Student: This site on bacterial chorismate mutase mixes small hydrophobic patches with charged and amide side chains. How does a binder cover the former while accommodating the latter?

The target is: MMRKTLTEIRQEIDRLDTELIKLLAQRQKWVEQAGSIKPHNDAQAVAAPERVAQVIHARREQAAAAGLSPDVAEAVWRAMIDAFINLELKVNQA

The starting minibinder, 63 residues long, is: SLIKYLIYAYKSSYEHLANELKEGGDLSEKLKRNIRNYLRQLARQIPELEKEDEEEEKRKAAQ

Folding the sequences together gives this model.
Amino acid sequence: MMRKTLTEIRQEIDRLDTELIKLLAQRQKWVEQAGSIKPHNDAQAVAAPERVAQVIHARREQAAAAGLSPDVAEAVWRAMIDAFINLELKVNQA
Amino acid sequence: SLIKYLIYAYKSSYEHLANELKEGGDLSEKLKRNIRNYLRQLARQIPELEKEDEEEEKRKAAQ
């Protein structure tokens, strides 16, 4: 069997990123619902730092079990959560 | 430990929301006021958690 080329590797990563977009779109719908049911203009409820700590901890543990770097998982979930908090704040202010 | 994760999460939340006050364009004045109030709360809580973490580490080192 021939070794995978860089082009073939990038194609597989692109395919995975397409699936990740679908999952993020689903996550966004739930985040929007959370923002709408929380008390309006409640920055603390939206930020939810205790929940964020629990999520980061759980995702690091899941990453280790799945063979993903826990540091990678933490960096990705932190960036993702921050972006979704911005979206949730806009929903929560309406 | 959970204390260390909370400190990191609170500092990250503080940094993120402080940046949104400076750079965020479409937040209402009421929400901006509530964010400022929450940032003041975090500024009080973070040093308290750091003190708790230091005291816990001292107890572990003494055992």

Tutor: It meets the site with two helices and their connecting loop. All structures and outcomes here are computed, with no experimental check. Each variant is compared with the baseline, the best design so far.

Student: Binder Y38, in helix 2, rests against target Q44, A47 and P49. Is predicted binding diminished in the Y38→S variant?

Tutor: Yes, diminished, and no reliable bound pose emerges. Serine is probably too short to cover the ring's patch. The starting design remains the baseline.

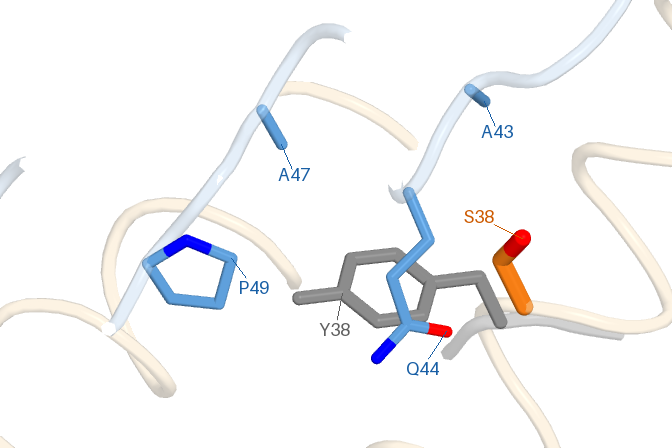
Y38→S beside target A43, Q44, A47 and P49, with the old side chain gray, the new one orange and target residues blue. The close-ups each come from a single predicted structure, whose polar contacts are dashed; some don't hold up in repeat predictions, and the text doesn't count them.

Student: In helix 1, A9 touches target A53, while the backbone of loop residue S28 hydrogen-bonds to target Q93. Which direction does predicted affinity move with A9→R + S28→Y?

Tutor: Sharply downward, with the pose uncertain. Either larger side chain might cause crowding, but their effects cannot be separated.

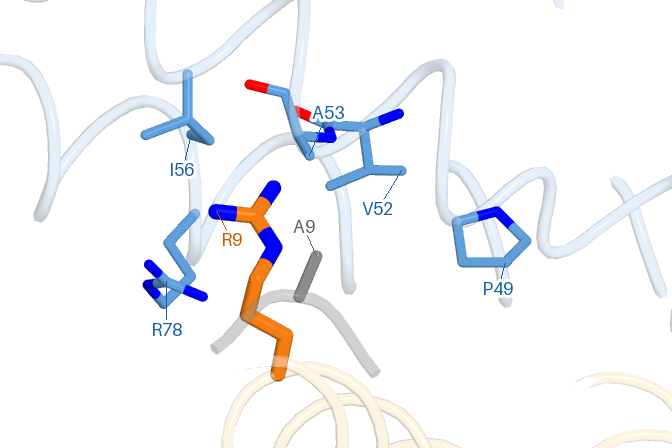
A9→R near target P49, V52, A53, I56 and R78.

Student: S12 in helix 1 hydrogen-bonds to target R78, and L31 in helix 2 contacts target N41, A43, L89 and Q93. With S12→D + L31→K, would the complex be more or less stable?

Tutor: Less stable in the prediction, and without a settled geometry. Burying lysine's charge may be costly, though the aspartate could also contribute.

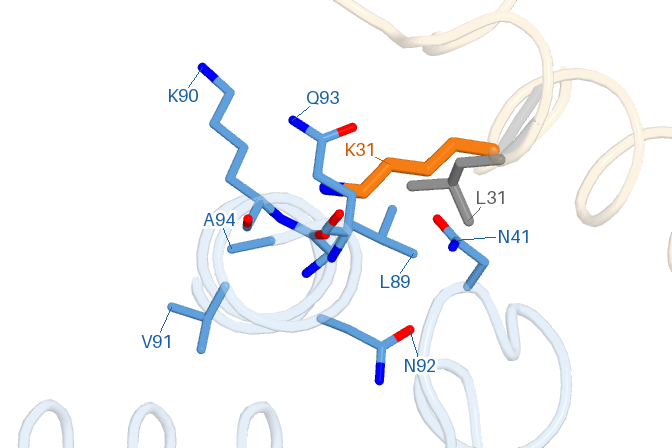
L31→K, overlaid on the baseline pose, near target N41, L89, N92 and Q93.

Student: Predict the consequence for target engagement of A9→Y + Y38→M, replacing residues that touch target A53 and the Q44 patch, respectively.

Tutor: Probably much weaker engagement, with no dependable pose. Crowding at position 9 and losing the ring at 38 are both plausible causes.

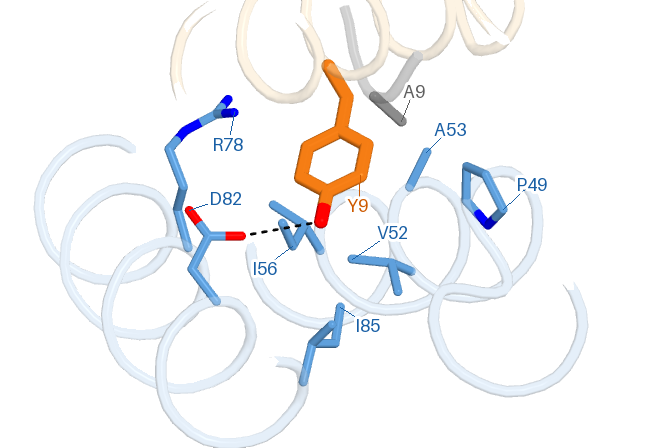
A9→Y near target P49, V52, A53, I56 and I85.

Student: Y8 in helix 1 lies against target E74 and R78. Is predicted binding diminished with Y8→A + Y38→S, which also removes the ring beside target Q44?

Tutor: Yes, and the binder's placement is unclear. Y38→S is unfavorable alone, so this says little about Y8.

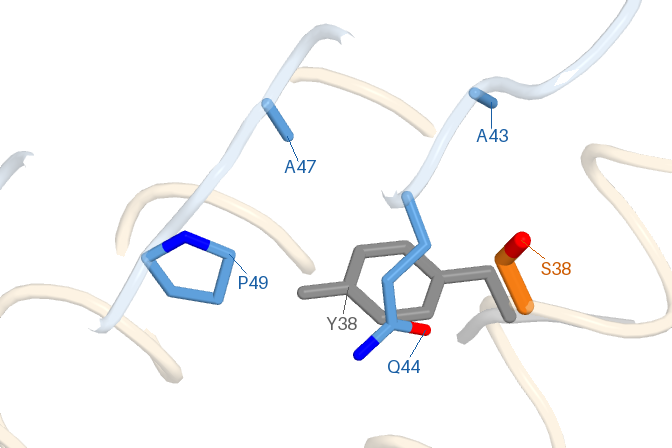
Y38→S from the pairing with Y8→A, beside target A43, Q44, A47 and P49.

Student: L6 in helix 1 touches target E50. Which way does modelled affinity move with L6→K + Y38→S?

Tutor: Downward, again without trustworthy contacts. Losing Y38 could account for that, leaving the lysine's own effect unknown.

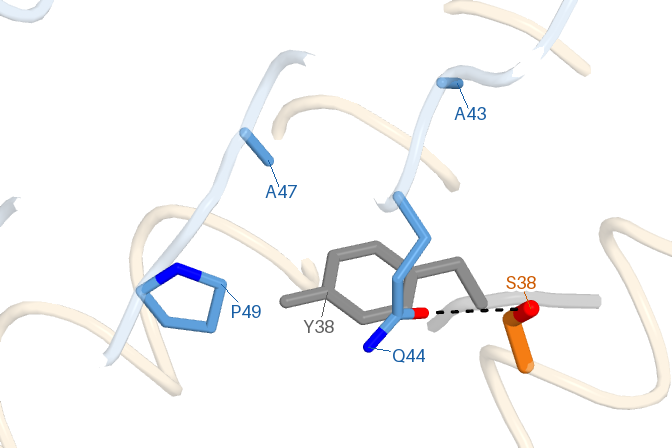
Y38→S from the pairing with L6→K, beside target A43, Q44, A47 and P49.

Student: L6→I + I35→R alters that same leucine and a helix 2 residue touching target A43. Would the complex be more or less stable?

Tutor: Far less stable, as modelled, with no clear docking arrangement. A long, charged arginine may fit poorly there, but neither replacement is isolated.

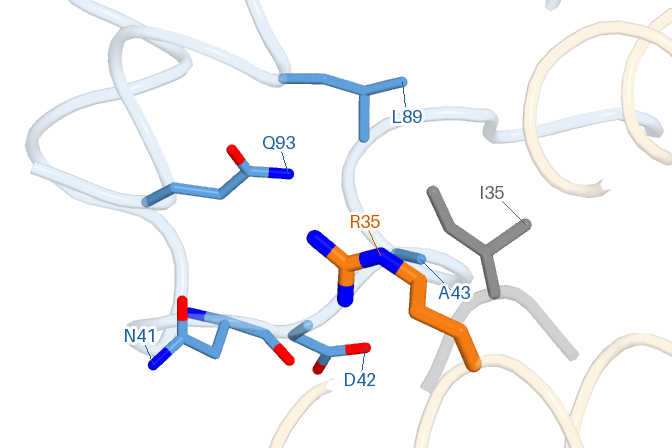
I35→R near target N41, D42, A43, L89 and Q93.

Student: In helix 1, Y5 leans on target H57 and R60. Binder H16 contacts target D82, I85 and N86, hydrogen-bonding to N86 and the D82 backbone. What should Y5→A + H16→F do to engagement?

Tutor: Probably little, so neither is kept. A5 only grazes target A53, while F16 retains histidine's neighbors without its hydrogen bonds. Those bonds may be dispensable, although opposing effects could cancel.

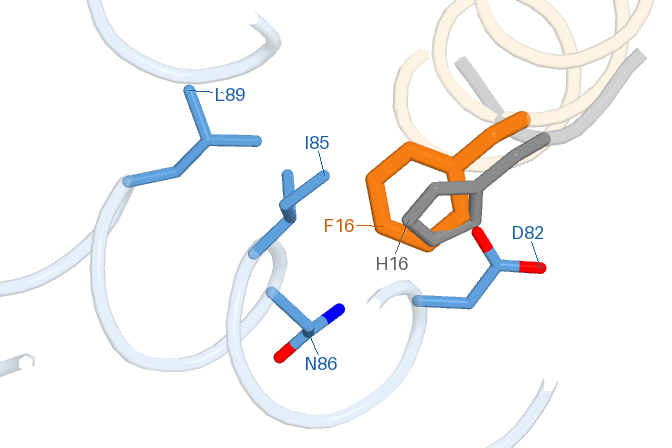
H16→F beside target D82, I85, N86 and L89.

Student: Is predicted binding diminished by S28→I, where the loop's backbone bonds to target Q93?

Tutor: Yes, greatly, and no pose is convincing. A backbone contact alone doesn't explain this. Perhaps the loop needs a small or polar residue to hold its shape, which would also fit the variant containing S28→Y.

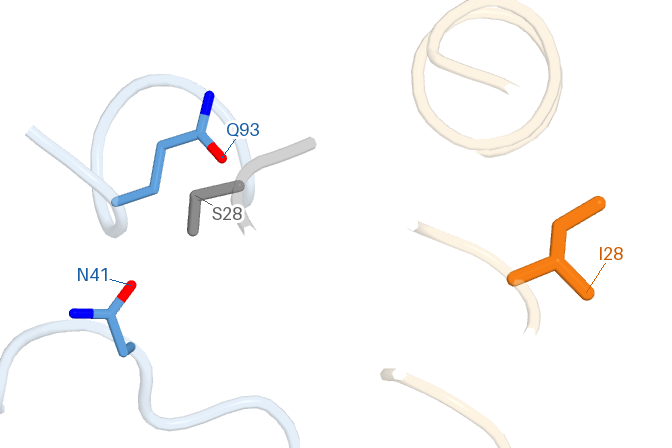
S28→I, overlaid on the baseline pose, near target N41 and Q93.

Student: Where does computed affinity go with I35→Y, at the contact with target A43?

Tutor: Downward, leaving the pose unresolved. Space may be limited here, consistent with the variant containing I35→R.

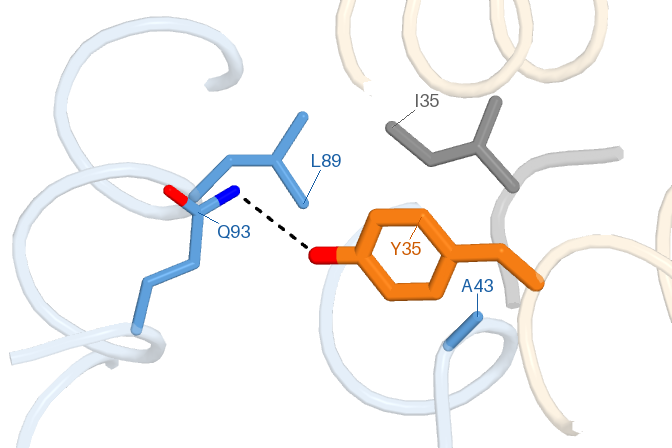
I35→Y near target A43, L89 and Q93.

Student: Y8 contacts target E74 and R78, and loop residue D26 bonds through its backbone to target Q93. Would Y8→F + D26→I make the complex more or less stable?

Tutor: About equally stable by prediction, so the baseline stands. F8 makes no consistent contact, while I26 preserves the backbone bond. Neither original side chain appears essential.

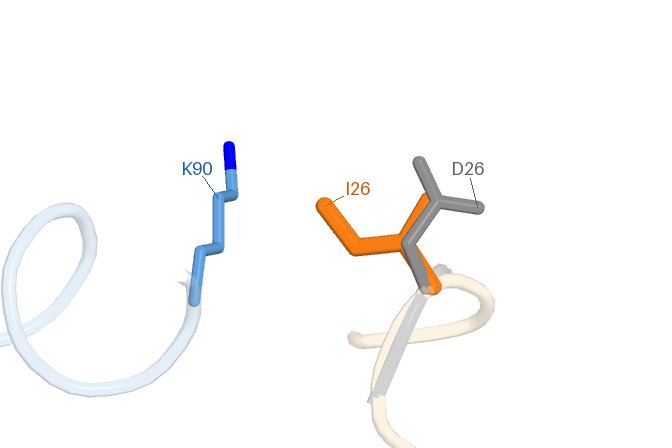
D26→I near target K90.

Student: Predict how engagement responds to H16→Q, at the histidine facing target D82, I85 and N86.

Tutor: Probably no change. Glutamine keeps the bond to the target's D82 backbone and the packing against D82 and I85, but loses N86, suggesting that contact matters little. It is not adopted.

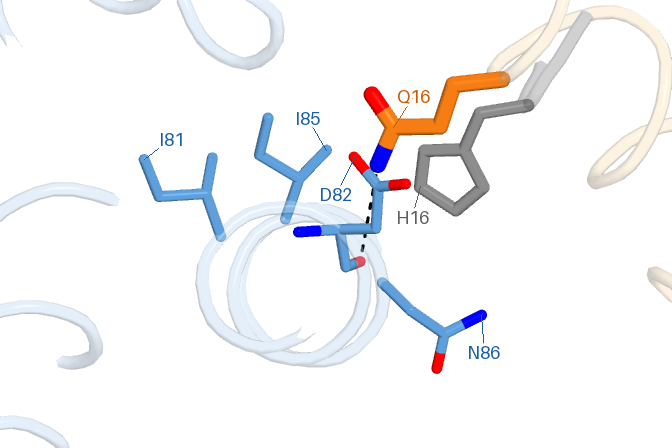
H16→Q beside target I81, D82, I85 and N86.

Student: K30 in helix 2 rests on target N41. Is expected binding diminished in the K30→S variant?

Tutor: No, it is about the same. Serine hydrogen-bonds to target N41, perhaps compensating for the lost packing. The starting design is still the baseline.

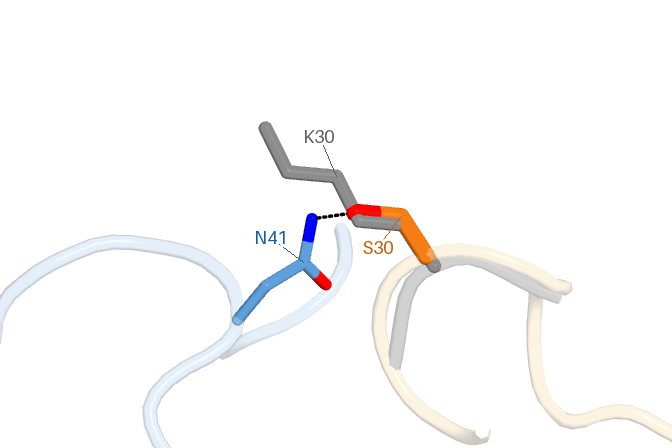
K30→S beside target N41.

Student: Which direction does predicted affinity move with H16→V, replacing the histidine that bonds to target D82 and N86?

Tutor: Upward by a large margin, making this the baseline. Valine sits against target D82 and I85 with neither hydrogen bond. Elsewhere, binder S12 gains a bond to target D82, and binder Y5 and A9 reach target A53 and P49, respectively. Some contacts disappear, including binder I35's with target A43.

A compact, branched side chain may let helix 1 settle better. Hydrophobicity alone seems insufficient, since the variant containing phenylalanine shows no gain, though it also lacks Y5.

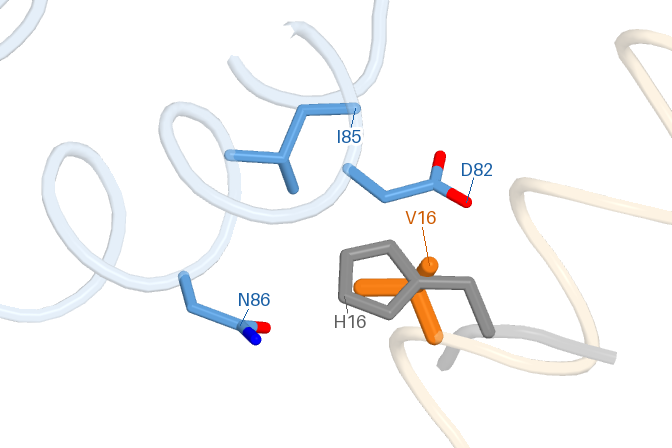
H16→V beside target D82, I85 and N86.

Student: Now L6 touches target E50 and A53, and L31 touches target N41, L89 and Q93. If L6→K + L31→M went in, would the complex be more or less stable?

Tutor: More stable, as computed, and both join the baseline. K6 keeps leucine's contacts and adds a salt bridge to target E50. M31, flexible and uncharged, keeps its neighbors and also reaches target N92. Either or both could supply the gain.

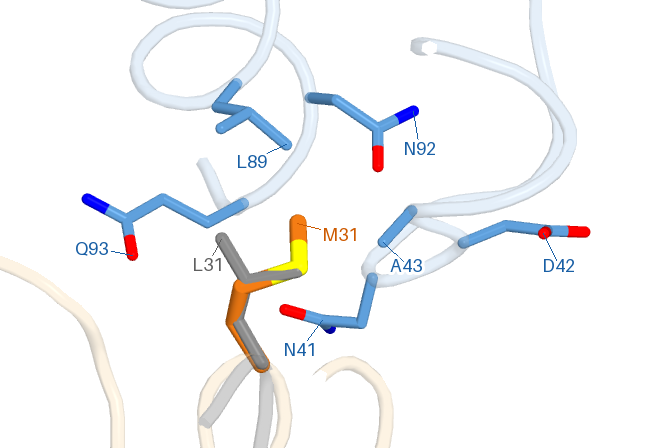
L31→M near target N41, A43, L89, N92 and Q93.

Student: The binder's Q41, in helix 2, just brushes target Q44. What consequence for engagement do you predict from Q41→K?

Tutor: Probably none, and glutamine stays. Lysine hydrogen-bonds to target Q44, but that bond may merely replace one with water.

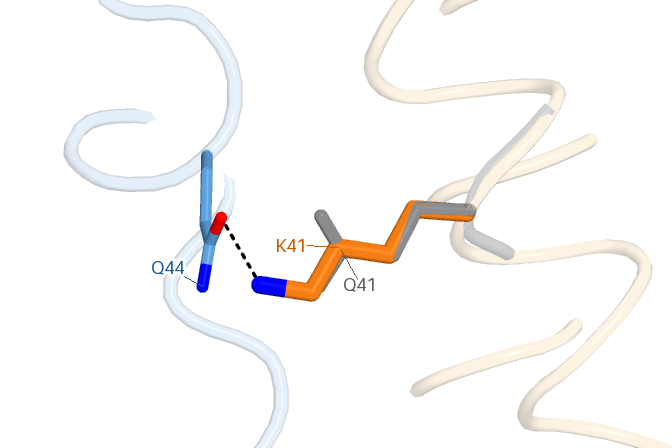
Binder Q41→K beside target Q44.

Student: Y10 in helix 1 covers target P49 and E50 and hydrogen-bonds to E50, while Y38 now contacts target A43 and Q44. Is predicted binding diminished with Y10→H + Y38→S?

Tutor: Yes, so both tyrosines stay. H10 keeps the packing but loses the bond, and S38 hardly reaches its neighbors. The loss at 38 echoes the earlier variants and may suffice, so histidine's share is uncertain.

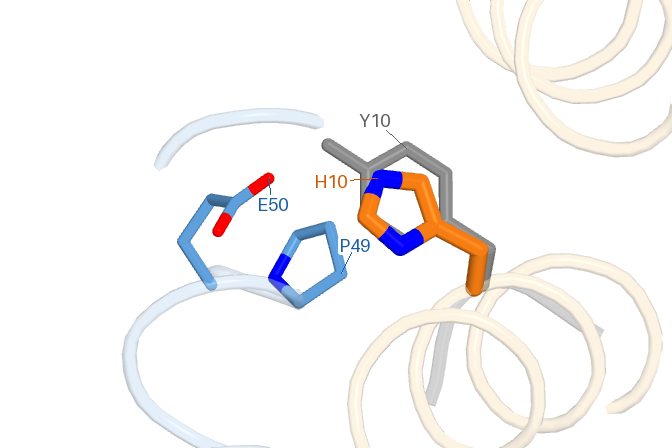
Y10→H beside target P49 and E50.

Student: Which design comes out best overall?

Tutor: The one carrying L6→K + H16→V + L31→M, predicted to bind far better than the start, with a confidently modelled interface.

Its sequence is: SLIKYKIYAYKSSYEVLANELKEGGDLSEKMKRNIRNYLRQLARQIPELEKEDEEEEKRKAAQ

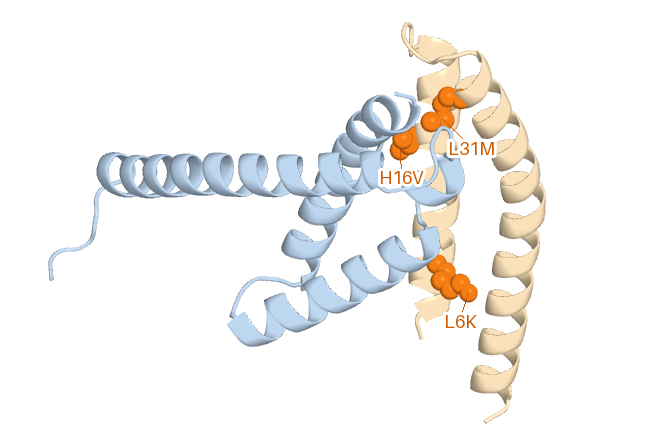
The final complex, with the target pale blue, the binder pale orange and the side chains from L6→K + H16→V + L31→M as orange spheres.

Student: So what does this target want from a binder?

Tutor: On helix 1, the predictions most clearly favor compact, hydrophobic valine at 16, against target D82 and I85. They also favor the pairing of lysine at 6, beside target E50, with methionine at 31 in helix 2, beside target L89 and N92.

Around these, the favored design keeps small A9 against target P49, V52 and A53, and lays tyrosines 5, 10 and 38 over the surface, with the best evidence for Y38. Its polar contacts include S12 to target D82, E20 to target K90, N34 to the backbone of target N41 and A43, and the loop backbone to target Q93.

The predictions argue against serine at binder position 38 and added bulk at 28 or 35. Large residues at 9 and a charge at 31 also look risky, though that evidence comes only from paired replacements. New hydrogen bonds from binder positions 30 and 41 bring no expected gain, so fit appears to matter more here than extra polar contacts.